# Mutating an antibody Fv against a Burkholderia helix-turn-helix protein

The target is a helix-turn-helix domain-containing protein from the Burkholderia cepacia complex.

Target sequence: MSKHHAHTEYFRDGLVVSPSGAELRAIRLSLSLTQPEAAKVVHVDTRTWQKWEGDERGMHPAYLELFLIKTGV

Starting Fv, with heavy chain (HC) and light chain (LC) each numbered sequentially: VH: QVQLVQSGAEVKKPGASVKVSCKAFGYTFTTSVIHWVRQAPGQGLEWVGWIRIRENKTNYAQKFQGRVTMTRDTSISTAYMELSRLRSDDTAVYYCARGPVYKELTEIWGQGTMVTVSS VL: DIQMTQSPSSVSASVGDRVTIACRASESVDKDLNWYQQRPGKAPQLLIYADTLLQSGVPSRFSGSGSGTDFTLTINSLQPEDFATYYCQQLYEPPYTFGGGTKLEIK

Co-folded model of the target and the binder:
């Protein structure tokens, strides 16, 4: 997979990095997904997703990578 | 540059249908969601629905369900909104908009298409 | 459907004033709220995405705040180009309803 400039902030040395809660919300809203819908994409409950968007818990980079792959972003 | 270009103004009689096109330039069309929003003369904004281009999935406001169809043709980077059984209160400017794109946070609006329904 | 109520429906103000515009949701929309500016005869333009994220090219005198049901757009030191109509929109769940708008007029 070619390294795209739009993905550089989320890939450092070939690894996906954690987004901020605001960045995650922006990604979700760009796809017109509700929080429950986004949580379902990566097999977590809605409360977990909400904690990621609120910066109450960090989103592990593997979840972000899975989310981007499954939504085609 | 990134832009959305809509089809020209339409004048229709009650009971007819209208199909408005929205052609995308300068970005990867298939990764976007296109929203359709209308504005009757002198009135506020009203959300009609969205089409998620990659999956060809749609979501319509309930008041338009059964009368609106949103489609796309990825080979020409174009989204469409068709509204049937037109009434005089469907007279409005119809906009297509691409919501903010991941990382750029830039929303792009088409120029609007005036649809006039007159008896 | 989530109803969005804007207040006031219009406001008169002078260049240099601070103006606040309120948007109230009928149920919580978290921070899934946009603010738009529309000048007469033009398409709307996004000012603020997801409650607080200022769009590129939007002056820093614009700011958004709030969460849940109560949101505020603030314009500090009003400029002549700011006289327009402002809309909020919730993006929490479809239909993605807009507020009724607030017309900002020169005093």
């Amino acid at each position: 997979m070619s390294k795209h400039h739009a993905h550089t902030e989320y890939f450092r040395d070939g690894l996906v990095v954690s987004p901020s809660g605001a960045e995650l919300r922006a990604i979700r809203l760009s796809l017109s997904l509700t929080q429950p819908e986004a949580a379902k994409v990566v097999h977590v409950d809605t409360r977990t997703w909400q904690k990621w968007e609120g910066d109450e818990r960090g989103m592990h980079p593997a979840y972000l990578e899975l989310f981007l792959i499954k939504t085609g972003v | 540059q990134v832009q959305l270009v809509q089809s020209g103004a339409e004048v229709k009689k009650p009971g007819a249908s209208v199909k408005v096109s929205c052609k995308a330039f300068g970005y990867t069309f298939t990764t976007s969601v296109i929203h359709w929003v209308r504005q009757a003369p002198g009135q506020g904004l009203e959300w009609v629905g969205w089409i998620r281009i990659r999956e060809n999935k749609t979501n319509y406001a309930q008041k338009f369900q059964g009368r609106v169809t949103m489609t796309r043709d990825t080979s020409i980077s174009t989204a469409y909104m068709e509204l049937s059984r037109l009434r005089s209160d469907d007279t409005a400017v119809y906009y297509c908009a691409r919501g903010p794109v991941y990382k750029e946070l830039t929303e792009i609006w088409g120029q609007g298409t005036m649809v006039t329904v007159s008896s | 459907d989530i109803q969005m109520t804007q207040s006031p429906s219009s406001v008169s103000a002078s260049v240099g004033d601070r103006v606040t515009i309120a948007c109230r949701a009928s149920e919580s929309v978290d921070k899934d709220l946009n603010w738009y500016q529309q000048r007469p005869g033009k398409a709307p333009q996004l000012l603020i995405y997801a409650d607080t994220l200022l769009q590129s090219g939007v002056p820093s005198r614009f700011s958004g705040s709030g969460s849940g049901t109560d949101f505020t757009l603030t314009i500090n030191s009003l400029q002549p180009e700011d006289f327009a109509t402002y809309y909020c929109q919730q993006l929490y769940e479809p239909p993605y309803t807009f507020g009724g708008g607030t017309k900002l007029e020169i005093k």

Nothing here is measured; every structure and every effect on binding is a computed prediction.

## Step 1: HC K103Y and LC Y92N

HC K103Y with LC Y92N is likely to be highly detrimental to binding, relative to the starting design. HC K103, in CDR-H3, rests against target A6 and forms a salt bridge with target E9, while LC Y92 in CDR-L3 only grazes target T34 and Q35. The mutant cannot be placed reliably on the target. Tyrosine lacks the charge to pair with glutamate, which may contribute to the loss.

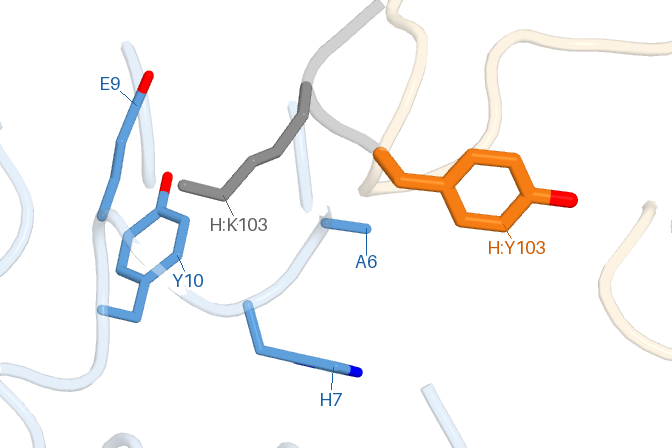
HC K103Y overlaid on the earlier pose, with the old side chain gray, the new one orange, and target A6, H7, E9 and Y10 blue. The close-ups each come from a single predicted structure, whose polar contacts are dashed; the text goes by what most predictions agree on, which may be fewer bonds.

## Step 2: HC K103G and LC T52I

In the HC K103G, LC T52I mutant, predicted binding is diminished. Glycine removes the side chain that reaches target E9, whereas LC T52 in CDR-L2 has no stable contact to lose. The new pose is uncertain, but the missing charge and a more flexible CDR-H3 are both plausible causes.

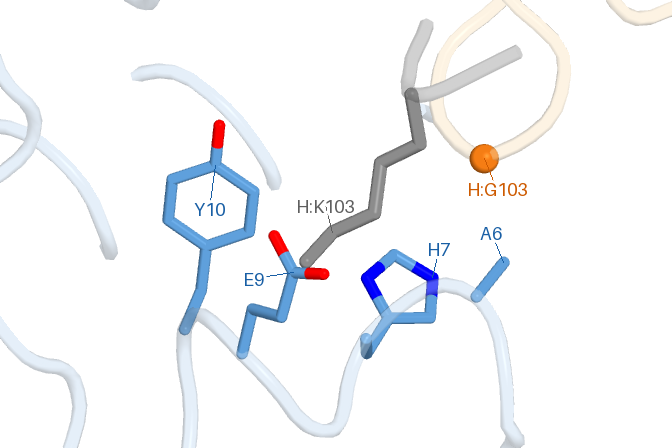
HC K103G overlaid on the earlier pose, near target A6, E9 and Y10.

## Step 3: HC R54T and LC D32W

Where HC R54T and LC D32W are made, predicted affinity falls steeply. HC R54, in CDR-H2, hydrogen-bonds to the backbone of target K70 and lies against target T71 and G72. LC D32, in CDR-L1, forms salt bridges with target R25 and R28.

No dependable pose emerges for the mutant. Threonine probably lacks the arginine's reach, and tryptophan puts a bulky neutral ring where a small acid meets two positive charges.

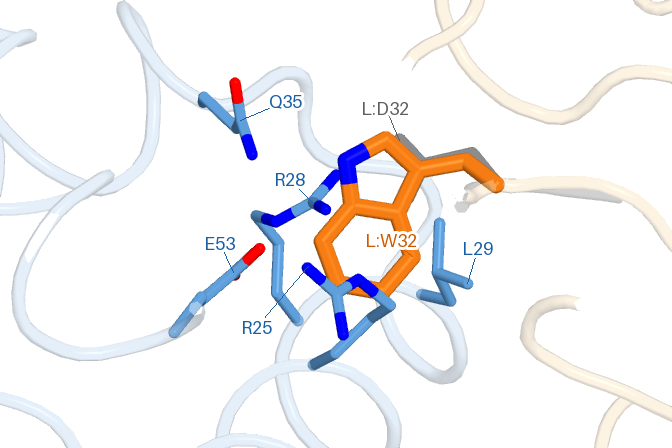
LC D32W overlaid on the earlier pose, near target R25, R28, L29 and E53.

## Step 4: HC W50A and LC Y96T

If the binder undergoes HC W50A and LC Y96T, its complex is expected to form much less readily. Both aromatic residues hold S32 in a target loop: HC W50 in CDR-H2 presses against it, and LC Y96 in CDR-L3 hydrogen-bonds to its backbone. The mutant's placement is unresolved, but shrinking both side chains probably leaves that serine poorly enclosed.

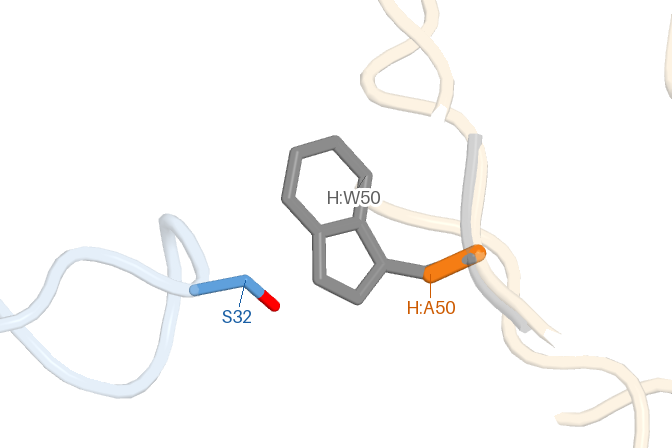
HC W50A overlaid on the earlier pose, beside target S32.

## Step 5: HC G99N and HC Y102N

For HC G99N with HC Y102N, the computed verdict is strongly beneficial. Both lie in CDR-H3. HC Y102 sits against target Y10, I27 and V73; the asparagine instead hydrogen-bonds to the backbone of target A6 and meets target E9. HC N99 brushes target L29 and S30, where glycine makes no lasting contact.

The pose shifts, bringing HC T31 onto target G72 and HC V101 onto target S30, although LC D30 loses its salt bridge to target R25. The gain may come from this overall reseating. This variant becomes the working design.

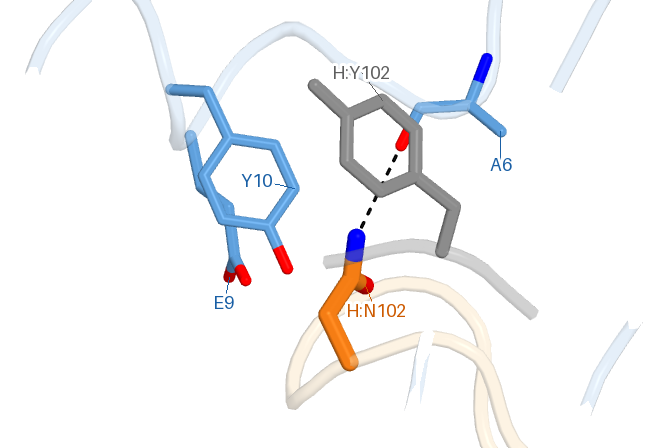
HC Y102N with target A6, E9 and Y10, the old binder overlaid on the new pose.

## Step 6: HC V101N and LC D30N

The predicted affinity conferred by HC V101N and LC D30N trails that of the working design by a wide margin. HC N101 gives up the valine's contact with target S30. As the pose moves, HC T31 leaves target G72, and HC N102 leaves target A6 and E9. In CDR-L1, LC N30 keeps the aspartate's hydrogen bond to target Q35, so the damage appears to lie mainly on the HC side.

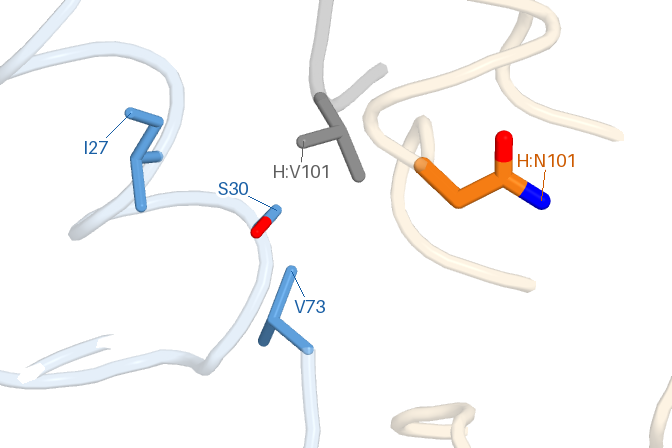
HC V101N with target I27, S30 and V73.

## Step 7: LC K31Q and LC D32E

LC K31Q with LC D32E is likely to be very harmful to binding, relative to the working design. LC K31 lies along target R25, and LC D32 pairs with target R25 and R28. The mutant has no trustworthy pose. Glutamate retains the charge but is longer, so it may fit the arginines poorly or approach the acidic target E53. Losing the lysine could matter as well.

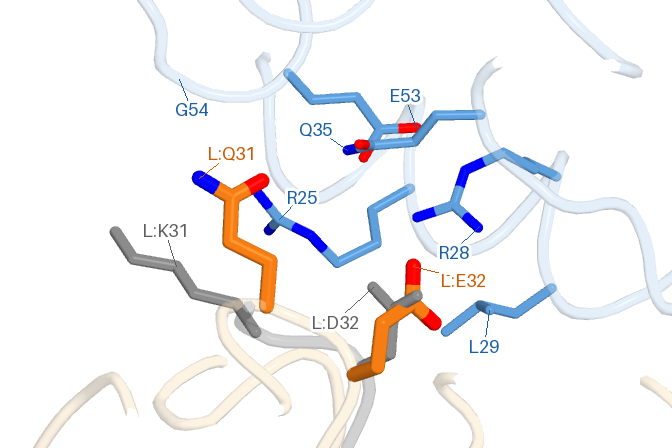
LC K31Q and D32E overlaid on the earlier pose, near target R25, R28 and E53.

## Step 8: HC V33I, HC N102F and LC L53R

With HC V33I, HC N102F and LC L53R, modelled binding is greatly diminished. HC V33 in CDR-H1 contacts target L31, HC N102 bonds to the backbone of target A6, and LC L53 in CDR-L2 contacts target A22. All three replacements are larger, and phenylalanine cannot make a side-chain hydrogen bond. Crowding is possible, although the new contacts cannot be established.

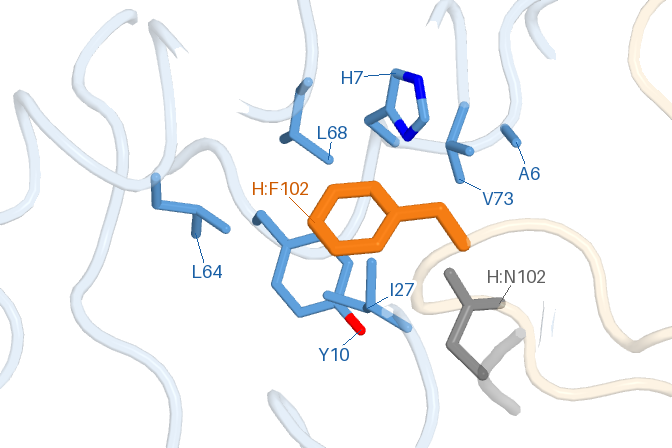
HC N102F overlaid on the earlier pose, near target A6, Y10, I27 and V73.

## Step 9: HC V101N, HC N102Y and LC Y92H

Where HC V101N, HC N102Y and LC Y92H are made, predicted affinity is roughly preserved. HC Y102 trades target A6 and E9 for a hydrogen bond to target Y10 and packing against target A26 and I27. HC N101 only skims target S30, and LC H92 stays peripheral near target T34.

In the shifted pose, HC N99 bonds to the backbone of target L29 and S30, while HC R54 loses its bond to target K70. Gains and losses seem to cancel, and the working design is unchanged.

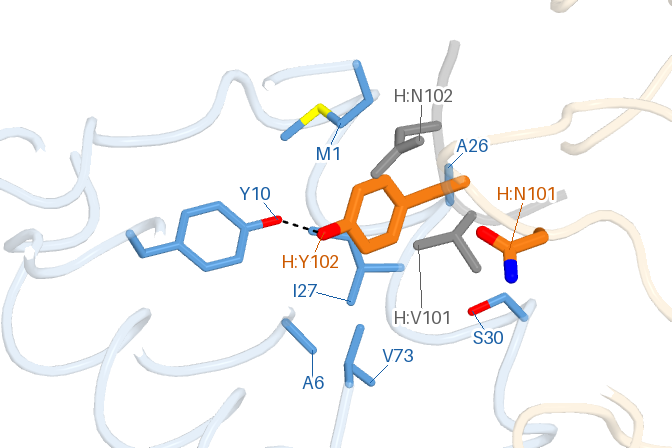
HC V101N and N102Y with target Y10, A26, I27 and S30.

## Step 10: HC T31V and HC R52F

If the binder takes on HC T31V and HC R52F, the complex is predicted to form far less readily. HC R52, in CDR-H2, hydrogen-bonds to the backbone of target L31 and S32; phenylalanine merely leans on target L31. In CDR-H1, HC V31 loses the threonine's contact with target G72. The target loop's backbone probably needs a hydrogen-bond donor, which this ring cannot supply.

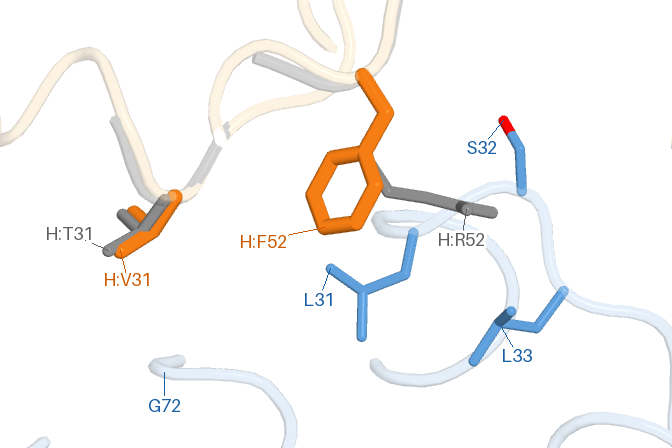
HC T31V and R52F with target L31, S32, L33 and G72.

## Step 11: HC N99L and HC E104S

The HC N99L, HC E104S variant is computed to be about neutral. Leucine at HC 99 touches target L29 and S30 as lightly as asparagine does. Further along CDR-H3, serine drops the hydrogen bond from HC E104 to target T8 but also removes a negative charge near target E9, perhaps an even trade. Neither mutation is kept.

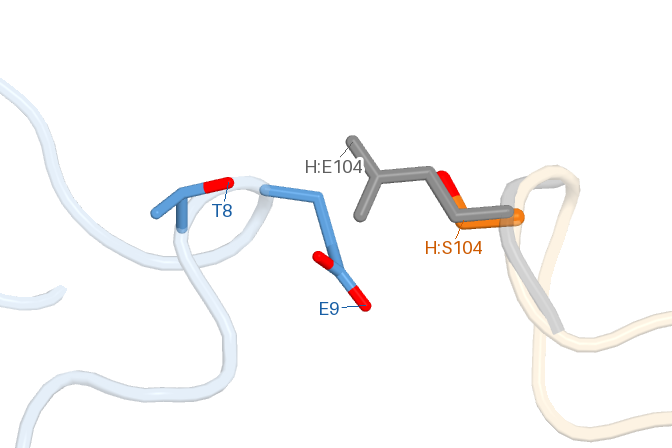
HC E104S with target T8 and E9.

## Step 12: HC T31S, LC D30N and LC T52V

The modelled affinity conferred by HC T31S, LC D30N and LC T52V exceeds that of the working design. HC S31 exchanges packing against target G72 for glancing contacts with target L31, G72 and V73. LC N30 loses a hydrogen bond to target Q35 but no longer puts an acid near target E53. LC V52, like the threonine, hardly reaches target A22, while nearby LC A50 gains a backbone hydrogen bond to target R25.

That bond and reduced repulsion may explain the gain, although LC D30N also appears in the losing pair of step 6. All three mutations carry forward.

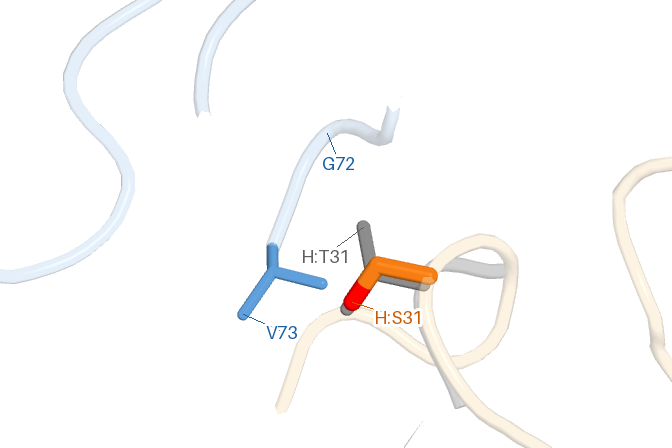
HC T31S with target G72 and V73.

## Step 13: HC N56G, HC N102Y and HC K103F

HC N56G, HC N102Y and HC K103F together are likely to be severely detrimental to binding. HC 56, in CDR-H2, makes no stable contact as either residue. HC Y102 leaves target E9 for target Y10, I27, L68 and V73, and HC F103 grazes target H7 instead of E9.

The pose shifts. HC N99 gains bonds to the target backbone, but HC V101 loses target S30 and LC A50 loses its bond to target R25. The extra aromatic packing apparently fails to repay these losses.

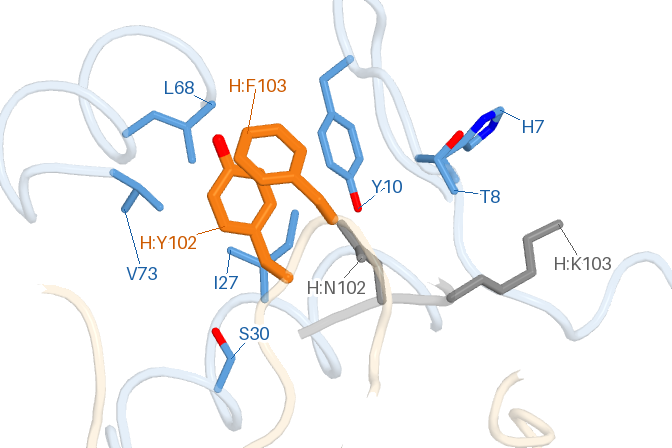
HC N102Y and K103F with target H7, Y10, I27, L68 and V73, the old binder overlaid on the new pose.

## Step 14: HC S31T and LC L53M

In the HC S31T, LC L53M mutant, predicted binding is sharply diminished. The restored threonine just reaches target G72, and methionine adds target E23 to the leucine's contact with target A22. These small local changes do not explain so large a drop. Elsewhere, as in step 13, HC N99 gains hydrogen bonds while HC V101 releases target S30 and LC A50 loses its bond to target R25.

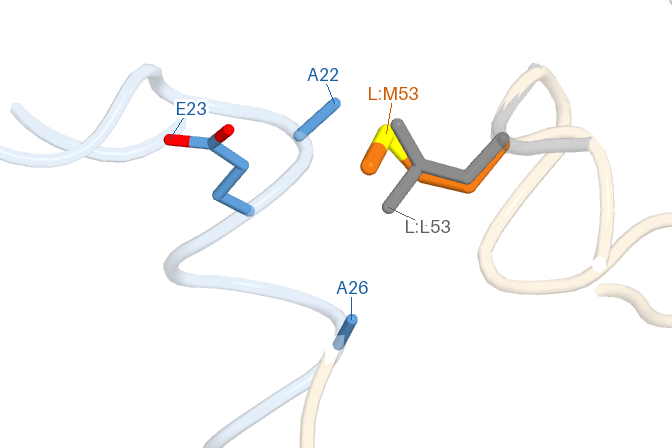
LC L53M with target A22, E23 and A26.

## Step 15: HC N102Y and HC K103F

Where HC N102Y and HC K103F are made, computed affinity drops a long way. Tyrosine again abandons target E9 for target Y10, I27, L68 and V73, and phenylalanine only brushes target H5 and V73. The same HC V101 contact and LC A50 bond disappear. This is step 13 without HC N56G, so the CDR-H3 pair is enough to cause a large predicted loss.

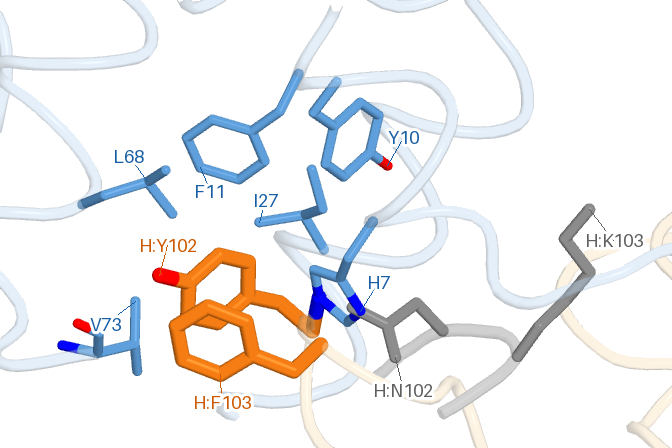
HC N102Y and K103F with target Y10, I27, L68 and V73, the old binder overlaid on the new pose.

## Step 16: HC N102Y and HC L105P

If the binder undergoes HC N102Y and HC L105P, its complex is expected to form much less readily. Tyrosine occupies the same hydrophobic patch, and proline skims target H7, whereas the leucine has no steady partner. The pose moves and HC V101 again loses target S30, this time with HC K103 intact. Either the tyrosine or the proline's rigid backbone could be displacing CDR-H3.

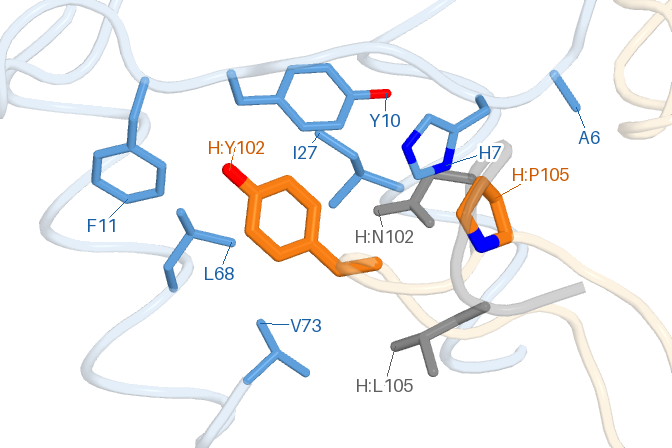
HC N102Y and L105P with target H7, Y10, I27, L68 and V73, the old binder overlaid on the new pose.

## Step 17: HC L105V and HC E107G

For HC L105V with HC E107G, the predicted verdict is beneficial. Neither CDR-H3 position contacts the target consistently, before or after, so contacts do not account for the gain. Smaller side chains or one less negative charge may help the loop settle. Both mutations join the working design.

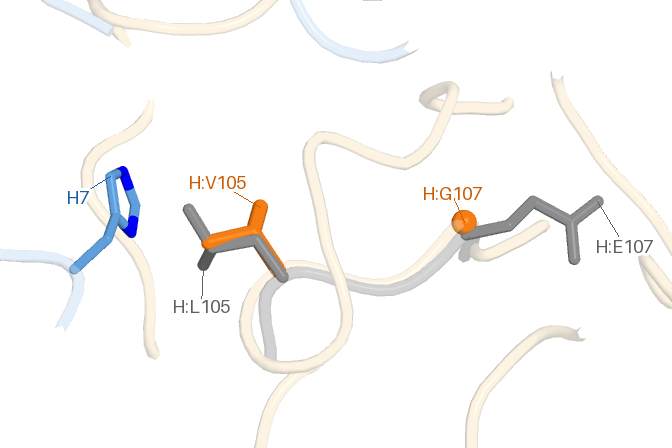
HC L105V and E107G with target H7.

## Step 18: HC R52K and HC E104D

The predicted affinity conferred by HC R52K and HC E104D about equals that of the working design. Lysine keeps the arginine's hydrogen bonds to the backbone of target L31 and S32, consistent with a need for a donor here. HC D104 loses the bond to target T8 and sits near the like-charged target E9, while HC R54 moves its backbone bond from target T71 to G72. The pair is not adopted.

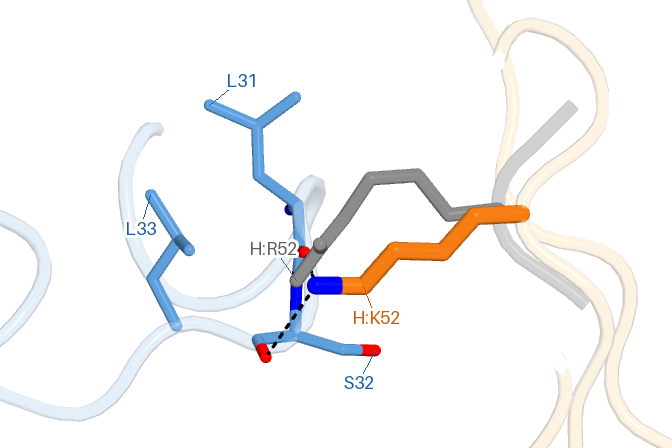
HC R52K with target L31, S32 and L33.

## The final design

The best design is that of step 17, carrying HC T31S, G99N, Y102N, L105V and E107G with LC D30N and T52V. It is predicted to bind far better than the starting Fv, and its interface is modelled with confidence.

Final sequence: VH: QVQLVQSGAEVKKPGASVKVSCKAFGYTFTSSVIHWVRQAPGQGLEWVGWIRIRENKTNYAQKFQGRVTMTRDTSISTAYMELSRLRSDDTAVYYCARNPVNKEVTGIWGQGTMVTVSS VL: DIQMTQSPSSVSASVGDRVTIACRASESVNKDLNWYQQRPGKAPQLLIYADVLLQSGVPSRFSGSGSGTDFTLTINSLQPEDFATYYCQQLYEPPYTFGGGTKLEIK

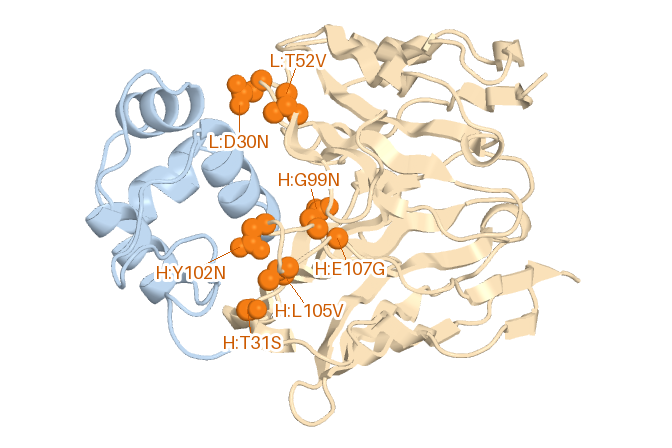
The final complex, with the target pale blue, the binder pale orange and side chains that differ from the start as orange spheres.

## What this target wants from a binder

Because the mutations come in groups, preferences at single positions are inferences. Around target L31 and S32, the predictions favor hydrogen bonding backed by packing: arginine or lysine at HC 52, histidine at HC 35, valine at HC 33 and tryptophan at HC 50. A long donor, HC R54, reaches the backbone around target T71.

Along the target helix from A22 to L29, they favor a short acid at LC 32 to pair with target R28, supported by packing from LC K31, Y49, A50 and L53. Neutral asparagine is accommodated at LC 30, near target E53.

In CDR-H3, they favor valine at HC 101 against target S30, a small polar residue at HC 102 and lysine at HC 103, although the lysine's final bond to target E9 uses its backbone. Smaller residues at HC 31, 105 and 107 accompany predicted gains.

The predictions argue against enlarging LC D32, replacing LC L53 or HC K103, removing the donor at HC 52, or shrinking the aromatics around target S32. Returning an aromatic ring to HC 102 is neutral in one combination and strongly unfavorable in the rest, so added packing there must be weighed against the contacts lost elsewhere.